The starting design was an antibody Fv, a pair of heavy and light variable domains, modelled against malonate decarboxylase acyl carrier protein.

Target sequence: MEHLTFDYSAQRAVNARAHVGVVGSGDLEVLLTPNDKMTAHVIVHTSVDGYGHIWKSVLDRFFTRYDGAVQIEINDFGATPGVVALRLAEAVEAQQAAQADGATNKGGDQ

Starting design: VH: EVQLVQSGAEVKKPGSSVKVSCKASGGTFSYSSISWVRQAPGQGLEWMGVILPFLDLTNYAQKFQGRVTITADESTSTAYMELSSLRSEDTAVYYCARESIEGSYFQYWGQGTLVTVSS VL: NFMLTQPHSVSESPGKTVTISCTRSSGSIGSKGLQWYQQRPGSAPTTVIYEANKRPSGVPDRFSGSIDSSSNSASLTISGLKTEDEADYYCQSREGISLHYVFGGGTKLTVL

Backbone model:
Amino acid sequence: MEHLTFDYSAQRAVNARAHVGVVGSGDLEVLLTPNDKMTAHVIVHTSVDGYGHIWKSVLDRFFTRYDGAVQIEINDFGATPGVVALRLAEAVEAQQAAQADGATNKGGDQ
Amino acid sequence: EVQLVQSGAEVKKPGSSVKVSCKASGGTFSYSSISWVRQAPGQGLEWMGVILPFLDLTNYAQKFQGRVTITADESTSTAYMELSSLRSEDTAVYYCARESIEGSYFQYWGQGTLVTVSS
Amino acid sequence: NFMLTQPHSVSESPGKTVTISCTRSSGSIGSKGLQWYQQRPGSAPTTVIYEANKRPSGVPDRFSGSIDSSSNSASLTISGLKTEDEADYYCQSREGISLHYVFGGGTKLTVL
């Protein structure tokens, strides 16, 4: 099991969390949460060691288009780069949906 | 449904280059990796390389490094494989194959392109 | 930077069971990224097993796969052999994020 960390700049606050992934034998699980700092921090836990440079390539590409201040925790069980990219996109979509719902339900947890 | 349609058979002279196309229809082109796999007559499958169009990220088998170039055009959902400095031992059927997003296996294969290298 | 070694050929009678081995030369063989492909003459390959022991939709349950960590090998097992199972079989490994794929040399299965 390898643990990798990556940091990126951010320009936009994020106000909701998201969790996506395949249960069981799953290929990739992504937890996306708001970050209080204007940065993005990515933690990768992977069962496939020695490919940190490819993780960097995938994440560098993702963060050329994503500017949210988030912490992203990735639990990888042998995903390909395409699956990684897809799950990250799904997490962003889920976060945006949750943020929109939170805006309409703003008084609910007060 | 995903389909991969390859360009037609080619006859080439030694020392020349060949460029085979693979047009994908259906599914998500950008996030699916596309590999090229060849098979010489009577021989096994040989992986040549892969492209992930989303990242324009390629990796090649060491045997083909320096002779193969794999590219993709997202606007046409087409991948290309170019093999240069052709030799008679490059005579083979060339397949493109697309990974299933769900299982990361080559679920979809093109019909194959016969490339014959002869003088 | 590893190889996958398969027997060149195996044969067995209809109704019987055959096992085809796939041995990895270096690094641990893992279930994730391990596939088996069937190729009949004149056709493109098709997947019969992925992630070492899973079947794509439409593949009969007489096809099964396993890993043996002690011998660093995978196995494809075909029970209740039919003449239509006569084909070449290839194991393949991918390393997850690596964009690196390795095929075994292939095994010709003859159903006598």

All structures and binding changes described here were computed, not measured in a laboratory. Binder residues carry H: for the heavy chain or L: for the light chain, and target residues have no prefix. Numbering runs sequentially along each chain and follows no antibody scheme.

The light chain met the target mainly through CDR-L3. There, L:Ile97 lay against Tyr51, Ile54, Trp55, Pro81 and Val84, and its backbone hydrogen-bonded to that of Ala79. Around it, L:Glu95 and L:Ser98 touched Tyr51, L:Arg94 touched Thr80, and L:Leu99 rested on Pro81. In CDR-L2, L:Lys54 hydrogen-bonded to Ser25.

The heavy chain made largely nonpolar contacts. Its CDR-H2 placed H:Leu52 on Pro81 and Gly82, H:Phe54 on Ala85, and H:Leu55 on Val58 and Arg61. H:Tyr31 covered Ala85 and Leu86, and H:Ile101 also reached Leu86.

## Mutant 1: L:G96L

Following L:G96L, the binder was predicted to bind more weakly. The CDR-L3 glycine had only grazed the target from Gly78 to Pro81, and the leucine mutant could not be placed reliably. Glycine fits tight spaces and allows unusual backbone angles, so leucine may have crowded or distorted the loop. The starting design was retained.

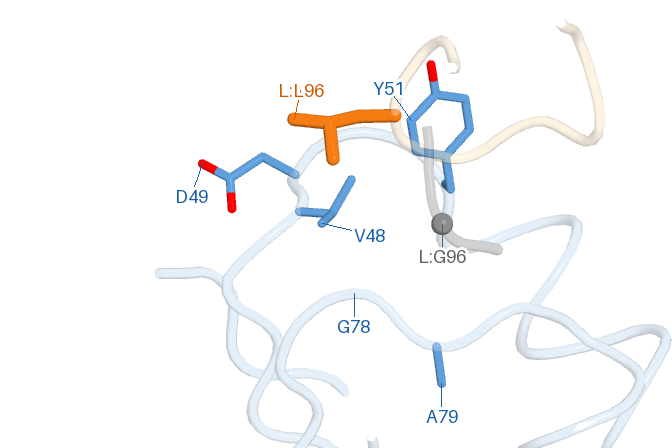
L:G96L laid onto the earlier design's pose, with the old residue in gray, the new side chain in orange, and target residues including Tyr51, Gly78 and Ala79 in blue. In every panel, a dashed line is a polar contact in that particular model; the text counts only contacts that most of the models share.

## Mutant 2: L:S98F

Where L:S98F was made, predicted affinity slipped. The small CDR-L3 serine had rested against Tyr51, whereas phenylalanine left the binding arrangement uncertain. An aromatic ring can pair well with a tyrosine, but it needs room, which this site may have lacked. Serine stayed.

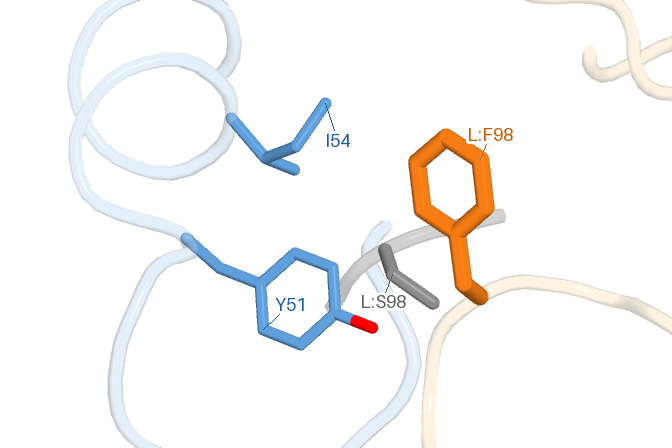
L:S98F beside target Tyr51 and Ile54.

## Mutant 3: H:L55D

With H:L55D, the binder was modelled as holding the target more loosely. The CDR-H2 leucine had lain against Val58 and Arg61, and no dependable complex emerged with aspartate. An acid might seem a natural partner for Arg61, but the nonpolar contact it displaced was probably worth more. The substitution was dropped.

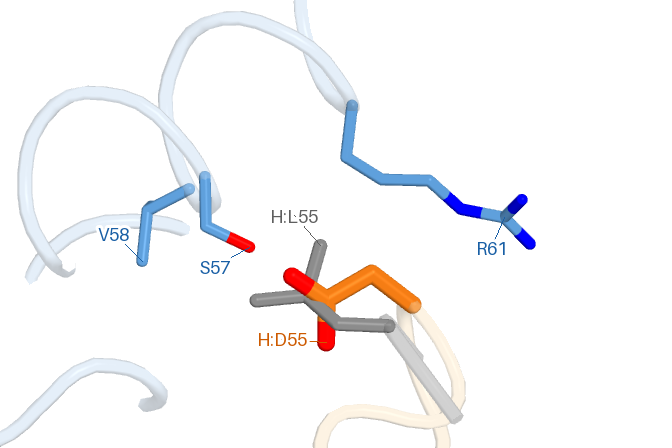
H:L55D with target Ser57, Val58 and Arg61.

## Mutant 4: L:R94S

Under L:R94S, computed affinity held roughly steady. Arginine at this CDR-L3 position had touched Thr80, while serine made no consistent contact. Nearby, L:Ile97 gained a contact with Val48. Either the arginine contributed little or that gain offset its loss. The starting design remained the best design so far.

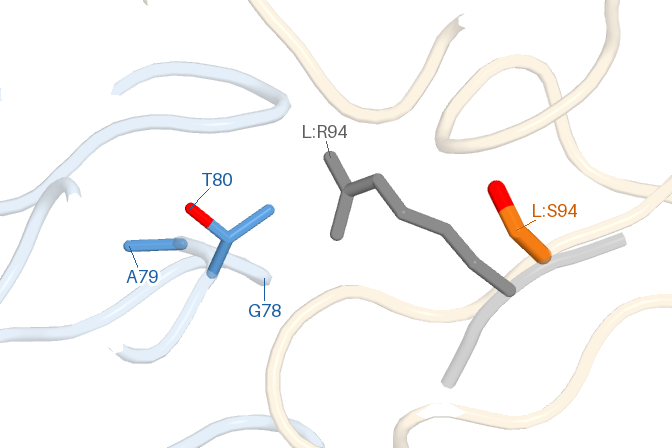
L:R94S near target Gly78, Ala79 and Thr80.

## Mutant 5: L:E95G

With L:E95G, predicted binding went down. The glutamate had leaned on Tyr51, and the glycine mutant had no trustworthy placement. Removing the side chain may have both cost that contact and made CDR-L3 more flexible, so that it held its binding shape less readily. Glutamate was kept.

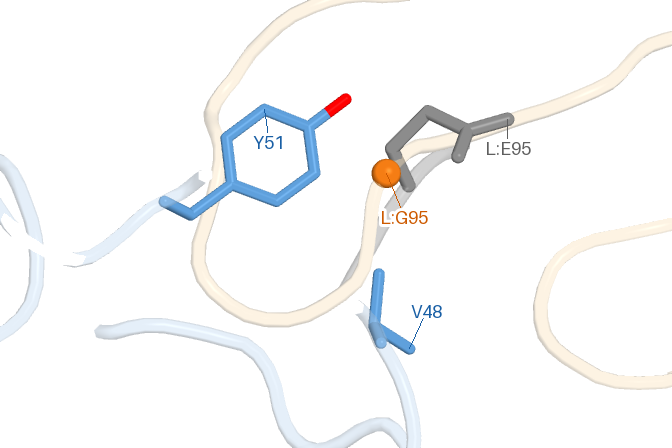
L:E95G with target Val48 and Tyr51.

## Mutant 6: H:Y31M

H:Y31M gave essentially no change in predicted binding. The CDR-H1 tyrosine had covered Ala85 and Leu86 on a target helix, while methionine reached only Leu86. A flexible nonpolar chain apparently served about as well as the ring, but the substitution was not carried forward.

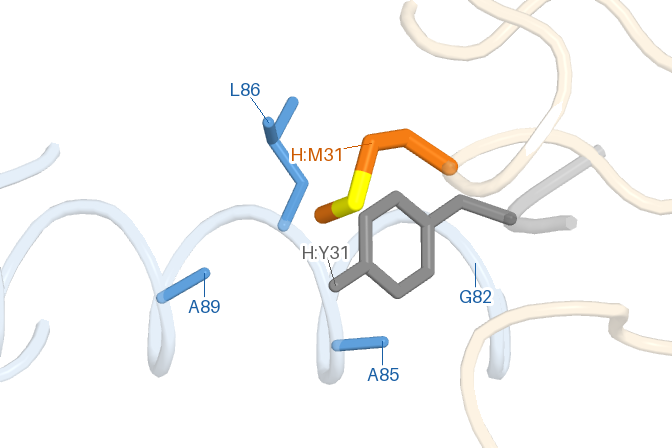
H:Y31M with target Gly82, Ala85, Leu86 and Ala89.

## Mutant 7: H:Y31L

Following H:Y31L, the binder was expected to bind about as strongly as before. Leucine gave up the tyrosine's contacts with Ala85 and Leu86 and merely brushed Gly82. Together with the methionine result, this suggested that a residue can sit in the interface while adding little to it. Tyrosine remained.

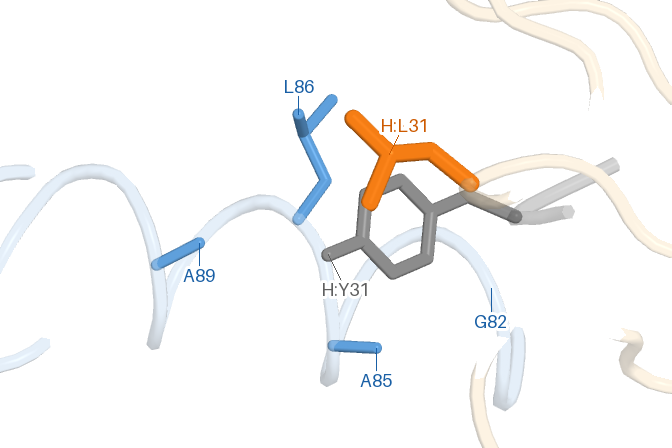
H:Y31L with target Gly82, Ala85, Leu86 and Ala89.

## Mutant 8: H:E102R

Where H:E102R was made, predicted affinity climbed. The CDR-H3 glutamate had lacked a consistent partner, but arginine formed a salt bridge with Asp27 on a target strand. It also came close to the like-charged Arg87, so the attraction presumably outweighed that repulsion. This mutant became the best design so far.

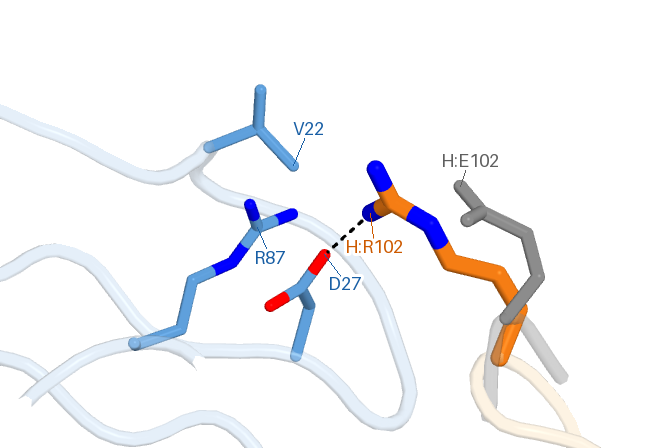
H:E102R with target Val22, Asp27 and Arg87.

## Mutant 9: L:E51F

With L:E51F added, the binder was predicted to hold the target more tightly. In the best design so far, this CDR-L2 glutamate had hydrogen-bonded to Ser25. Phenylalanine instead lay across Ser25 and Gly26. Such small residues leave the backbone accessible, and a flat ring may have covered it without the cost of stripping water from a charge. The substitution was carried forward alongside H:E102R.

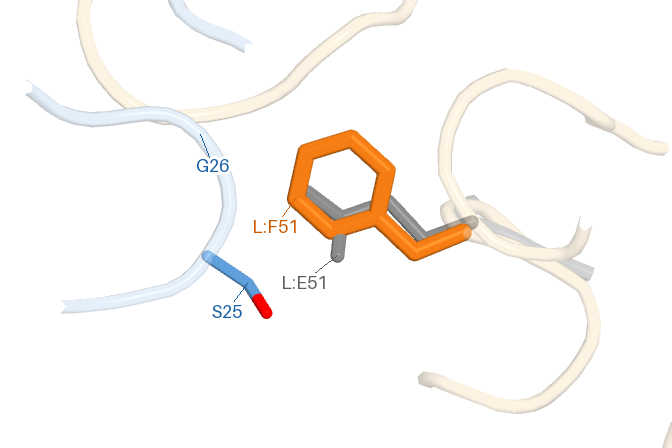
L:E51F beside target Ser25 and Gly26.

## Mutant 10: H:F54I

Under H:F54I, modelled affinity went up. The CDR-H2 phenylalanine had rested on Ala85 and made a backbone hydrogen bond to Arg65, yet isoleucine only skimmed those two residues. The contacts did not explain the gain. The mutant became the best design so far, with both earlier substitutions in place.

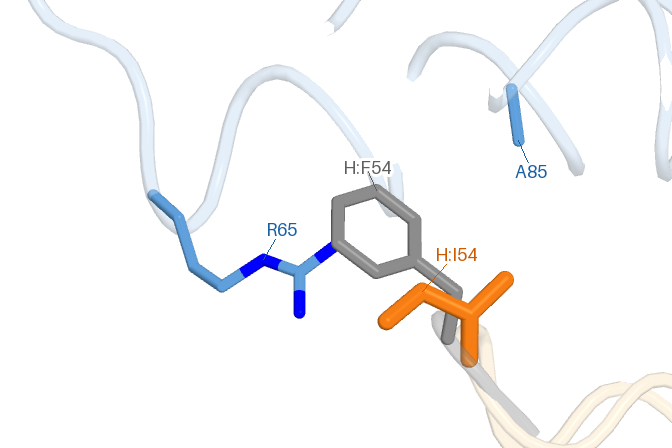
H:F54I near target Arg65 and Ala85.

## Mutant 11: L:S98Y

With L:S98Y, predicted binding went down sharply. Serine had touched only Tyr51, while tyrosine reached Ile54 as well. However, L:Leu99 lost its own contact with Ile54 and H:Leu55 lost Ala85, although H:Leu57 gained Pro81. The larger ring seemed to win its contact by displacing a neighbour and shifting the wider fit. It was not kept.

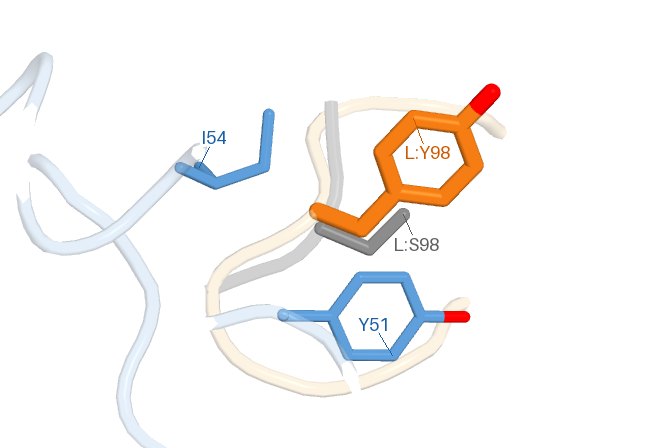
L:S98Y beside target Tyr51 and Ile54.

## Mutant 12: L:S98L

L:S98L gave a far worse binder in the prediction. Where serine had sat against Tyr51, leucine yielded no reliable complex, and it was discarded. Phenylalanine, tyrosine and leucine had now all fared worse here. Since they differ in aromaticity and polarity but all exceed serine in size, bulk was the likeliest shared problem.

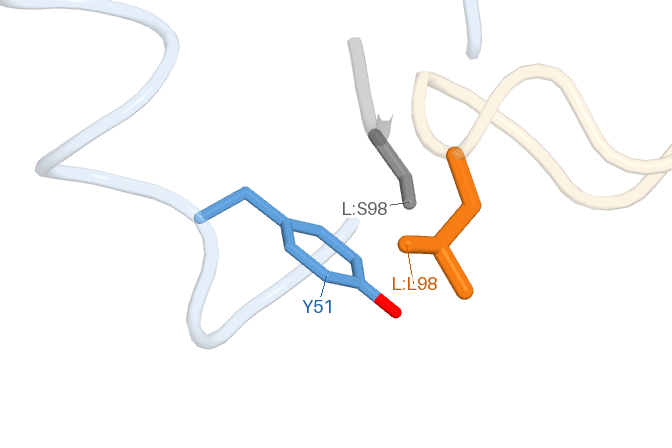
L:S98L beside target Tyr51.

## Mutant 13: H:L57I

Following H:L57I, the binder was predicted to bind more weakly. The CDR-H2 leucine had lightly touched Ser57, Val58 and Arg61, while isoleucine settled against Val58. Across the interface, L:Arg94 gained a hydrogen bond to the Gly78 backbone, but L:Ile97 lost Val84 and L:Leu99 lost Ile54. Branching closer to the backbone may have nudged the Fv at the expense of CDR-L3 packing. Leucine stayed.

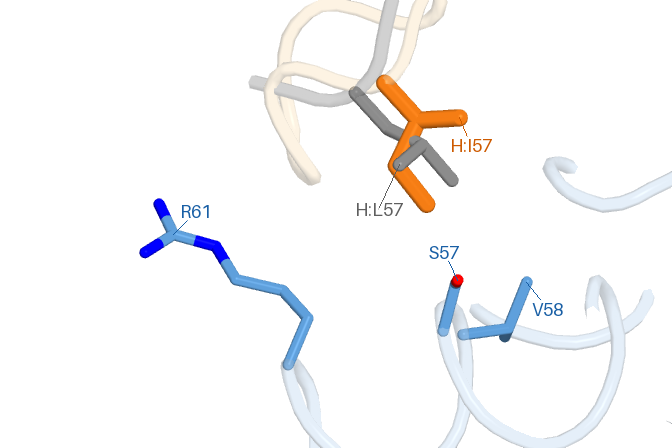
H:L57I with target Ser57, Val58 and Arg61.

## Mutant 14: L:I97T

Where L:I97T was made, computed affinity fell steeply. Isoleucine had nestled among Tyr51, Ile54, Trp55, Val58, Pro81 and Val84, with its backbone bonded to that of Ala79. The threonine mutant could not be positioned with confidence. Threonine is similarly branched but smaller and polar, so it probably underfilled this hydrophobic site and brought in a poorly suited hydroxyl. Isoleucine was retained.

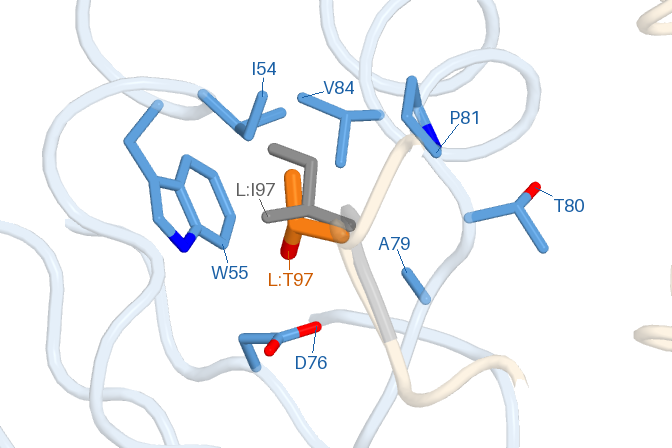
L:I97T with target residues including Ile54, Trp55, Ala79, Pro81 and Val84.

## Mutant 15: H:L52D

With H:L52D, the binder was expected to hold the target far more loosely. The CDR-H2 leucine had covered Pro81 and Gly82, and aspartate left no well-defined binding arrangement. Losing that cover while pressing a charge against an uncharged surface was a plausible cause. The best design so far was unchanged.

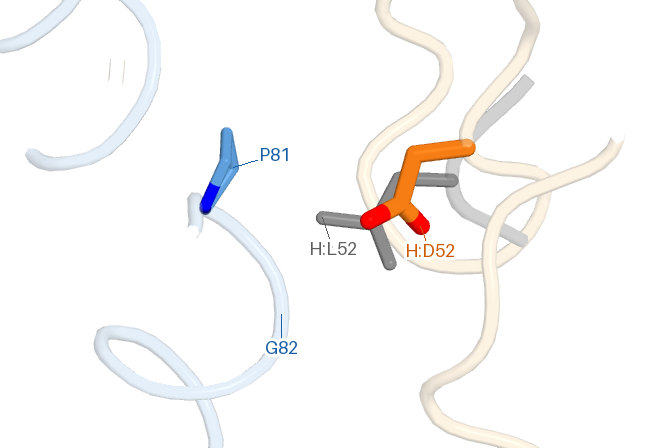
H:L52D beside target Pro81 and Gly82.

## Mutant 16: H:S33Q

Under H:S33Q, predicted affinity went up. The CDR-H1 serine had made no lasting contact, whereas glutamine hydrogen-bonded to Thr80 and to the backbone of Gly82. Its extra length apparently brought a polar group within reach of both, outweighing the loss of the contact between L:Ile97 and Val84. This mutant became the best design so far.

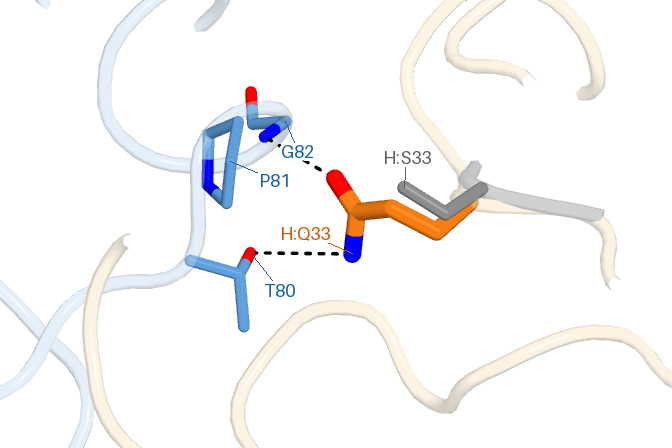
H:S33Q with target Thr80, Pro81 and Gly82.

## Mutant 17: H:L55D

With H:L55D, now made in the updated design, predicted binding went down. Leucine had contacted Val58, Arg61 and Ala85. Aspartate kept the packing and backbone hydrogen bond with Arg61 and added a salt bridge to Arg65, but gave up Val58 and Ala85.

Elsewhere, H:Tyr31 gained Ala89, H:Leu57 gained Pro81 and H:Ile101 gained Leu86, while L:Glu95 lost its packing on Val48 and Tyr51 and L:Ile97 lost Val58. As in mutant 3, nonpolar contact seemed to matter more here than charge pairing. Leucine was kept.

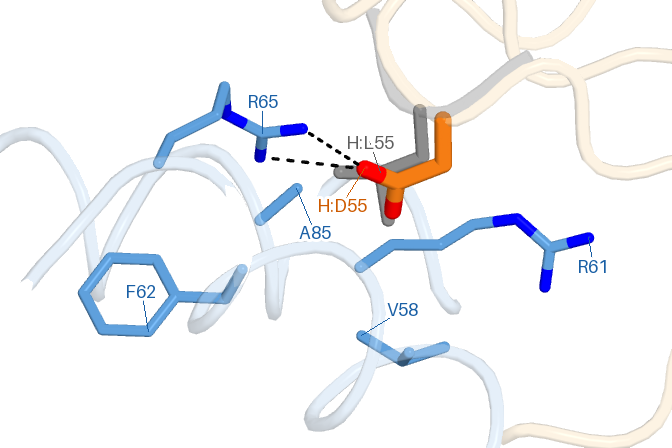
H:L55D with target Val58, Arg61, Phe62, Arg65 and Ala85.

## The final design

The best design overall was mutant 16, which combined H:E102R, L:E51F, H:F54I and H:S33Q. It was predicted to bind far better than the starting design, and its interface was modelled with confidence.

Final sequence: VH: EVQLVQSGAEVKKPGSSVKVSCKASGGTFSYSQISWVRQAPGQGLEWMGVILPILDLTNYAQKFQGRVTITADESTSTAYMELSSLRSEDTAVYYCARESIRGSYFQYWGQGTLVTVSS VL: NFMLTQPHSVSESPGKTVTISCTRSSGSIGSKGLQWYQQRPGSAPTTVIYFANKRPSGVPDRFSGSIDSSSNSASLTISGLKTEDEADYYCQSREGISLHYVFGGGTKLTVL

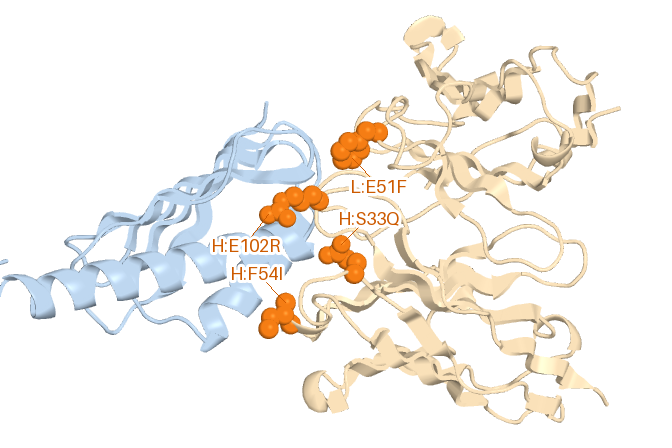
The whole final complex, with the target in pale blue, the binder in pale orange, and side chains that differ from the start as orange spheres.

## What this target wanted from a binder

The predictions favored a hydrophobic core around Pro81 and the helix bearing Ile54, Trp55 and Val58. L:Ile97 appeared to anchor it, with H:Leu52 covering Pro81 and Gly82 and H:Leu55 spanning Val58, Arg61 and Ala85. Around the anchor, they favored keeping L:Gly96 and L:Ser98 small and leaving L:Glu95 against Tyr51.

Beyond that core, they favored side chains matched to the local surface: a long cation at H:102 for Asp27, an aromatic ring at L:51 over Ser25 and Gly26, and an amide at H:33 long enough to reach Thr80 and Gly82. Isoleucine was preferred to phenylalanine at H:54 for no evident reason, while H:31 and L:94 tolerated the replacements tried.

The changes to avoid, by these predictions, were a polar residue at L:97, aspartate at H:52 or H:55, added bulk at L:96 or L:98, glycine at L:95, and even the conservative switch to isoleucine at H:57. A new local contact did not ensure better predicted binding when packing elsewhere was lost.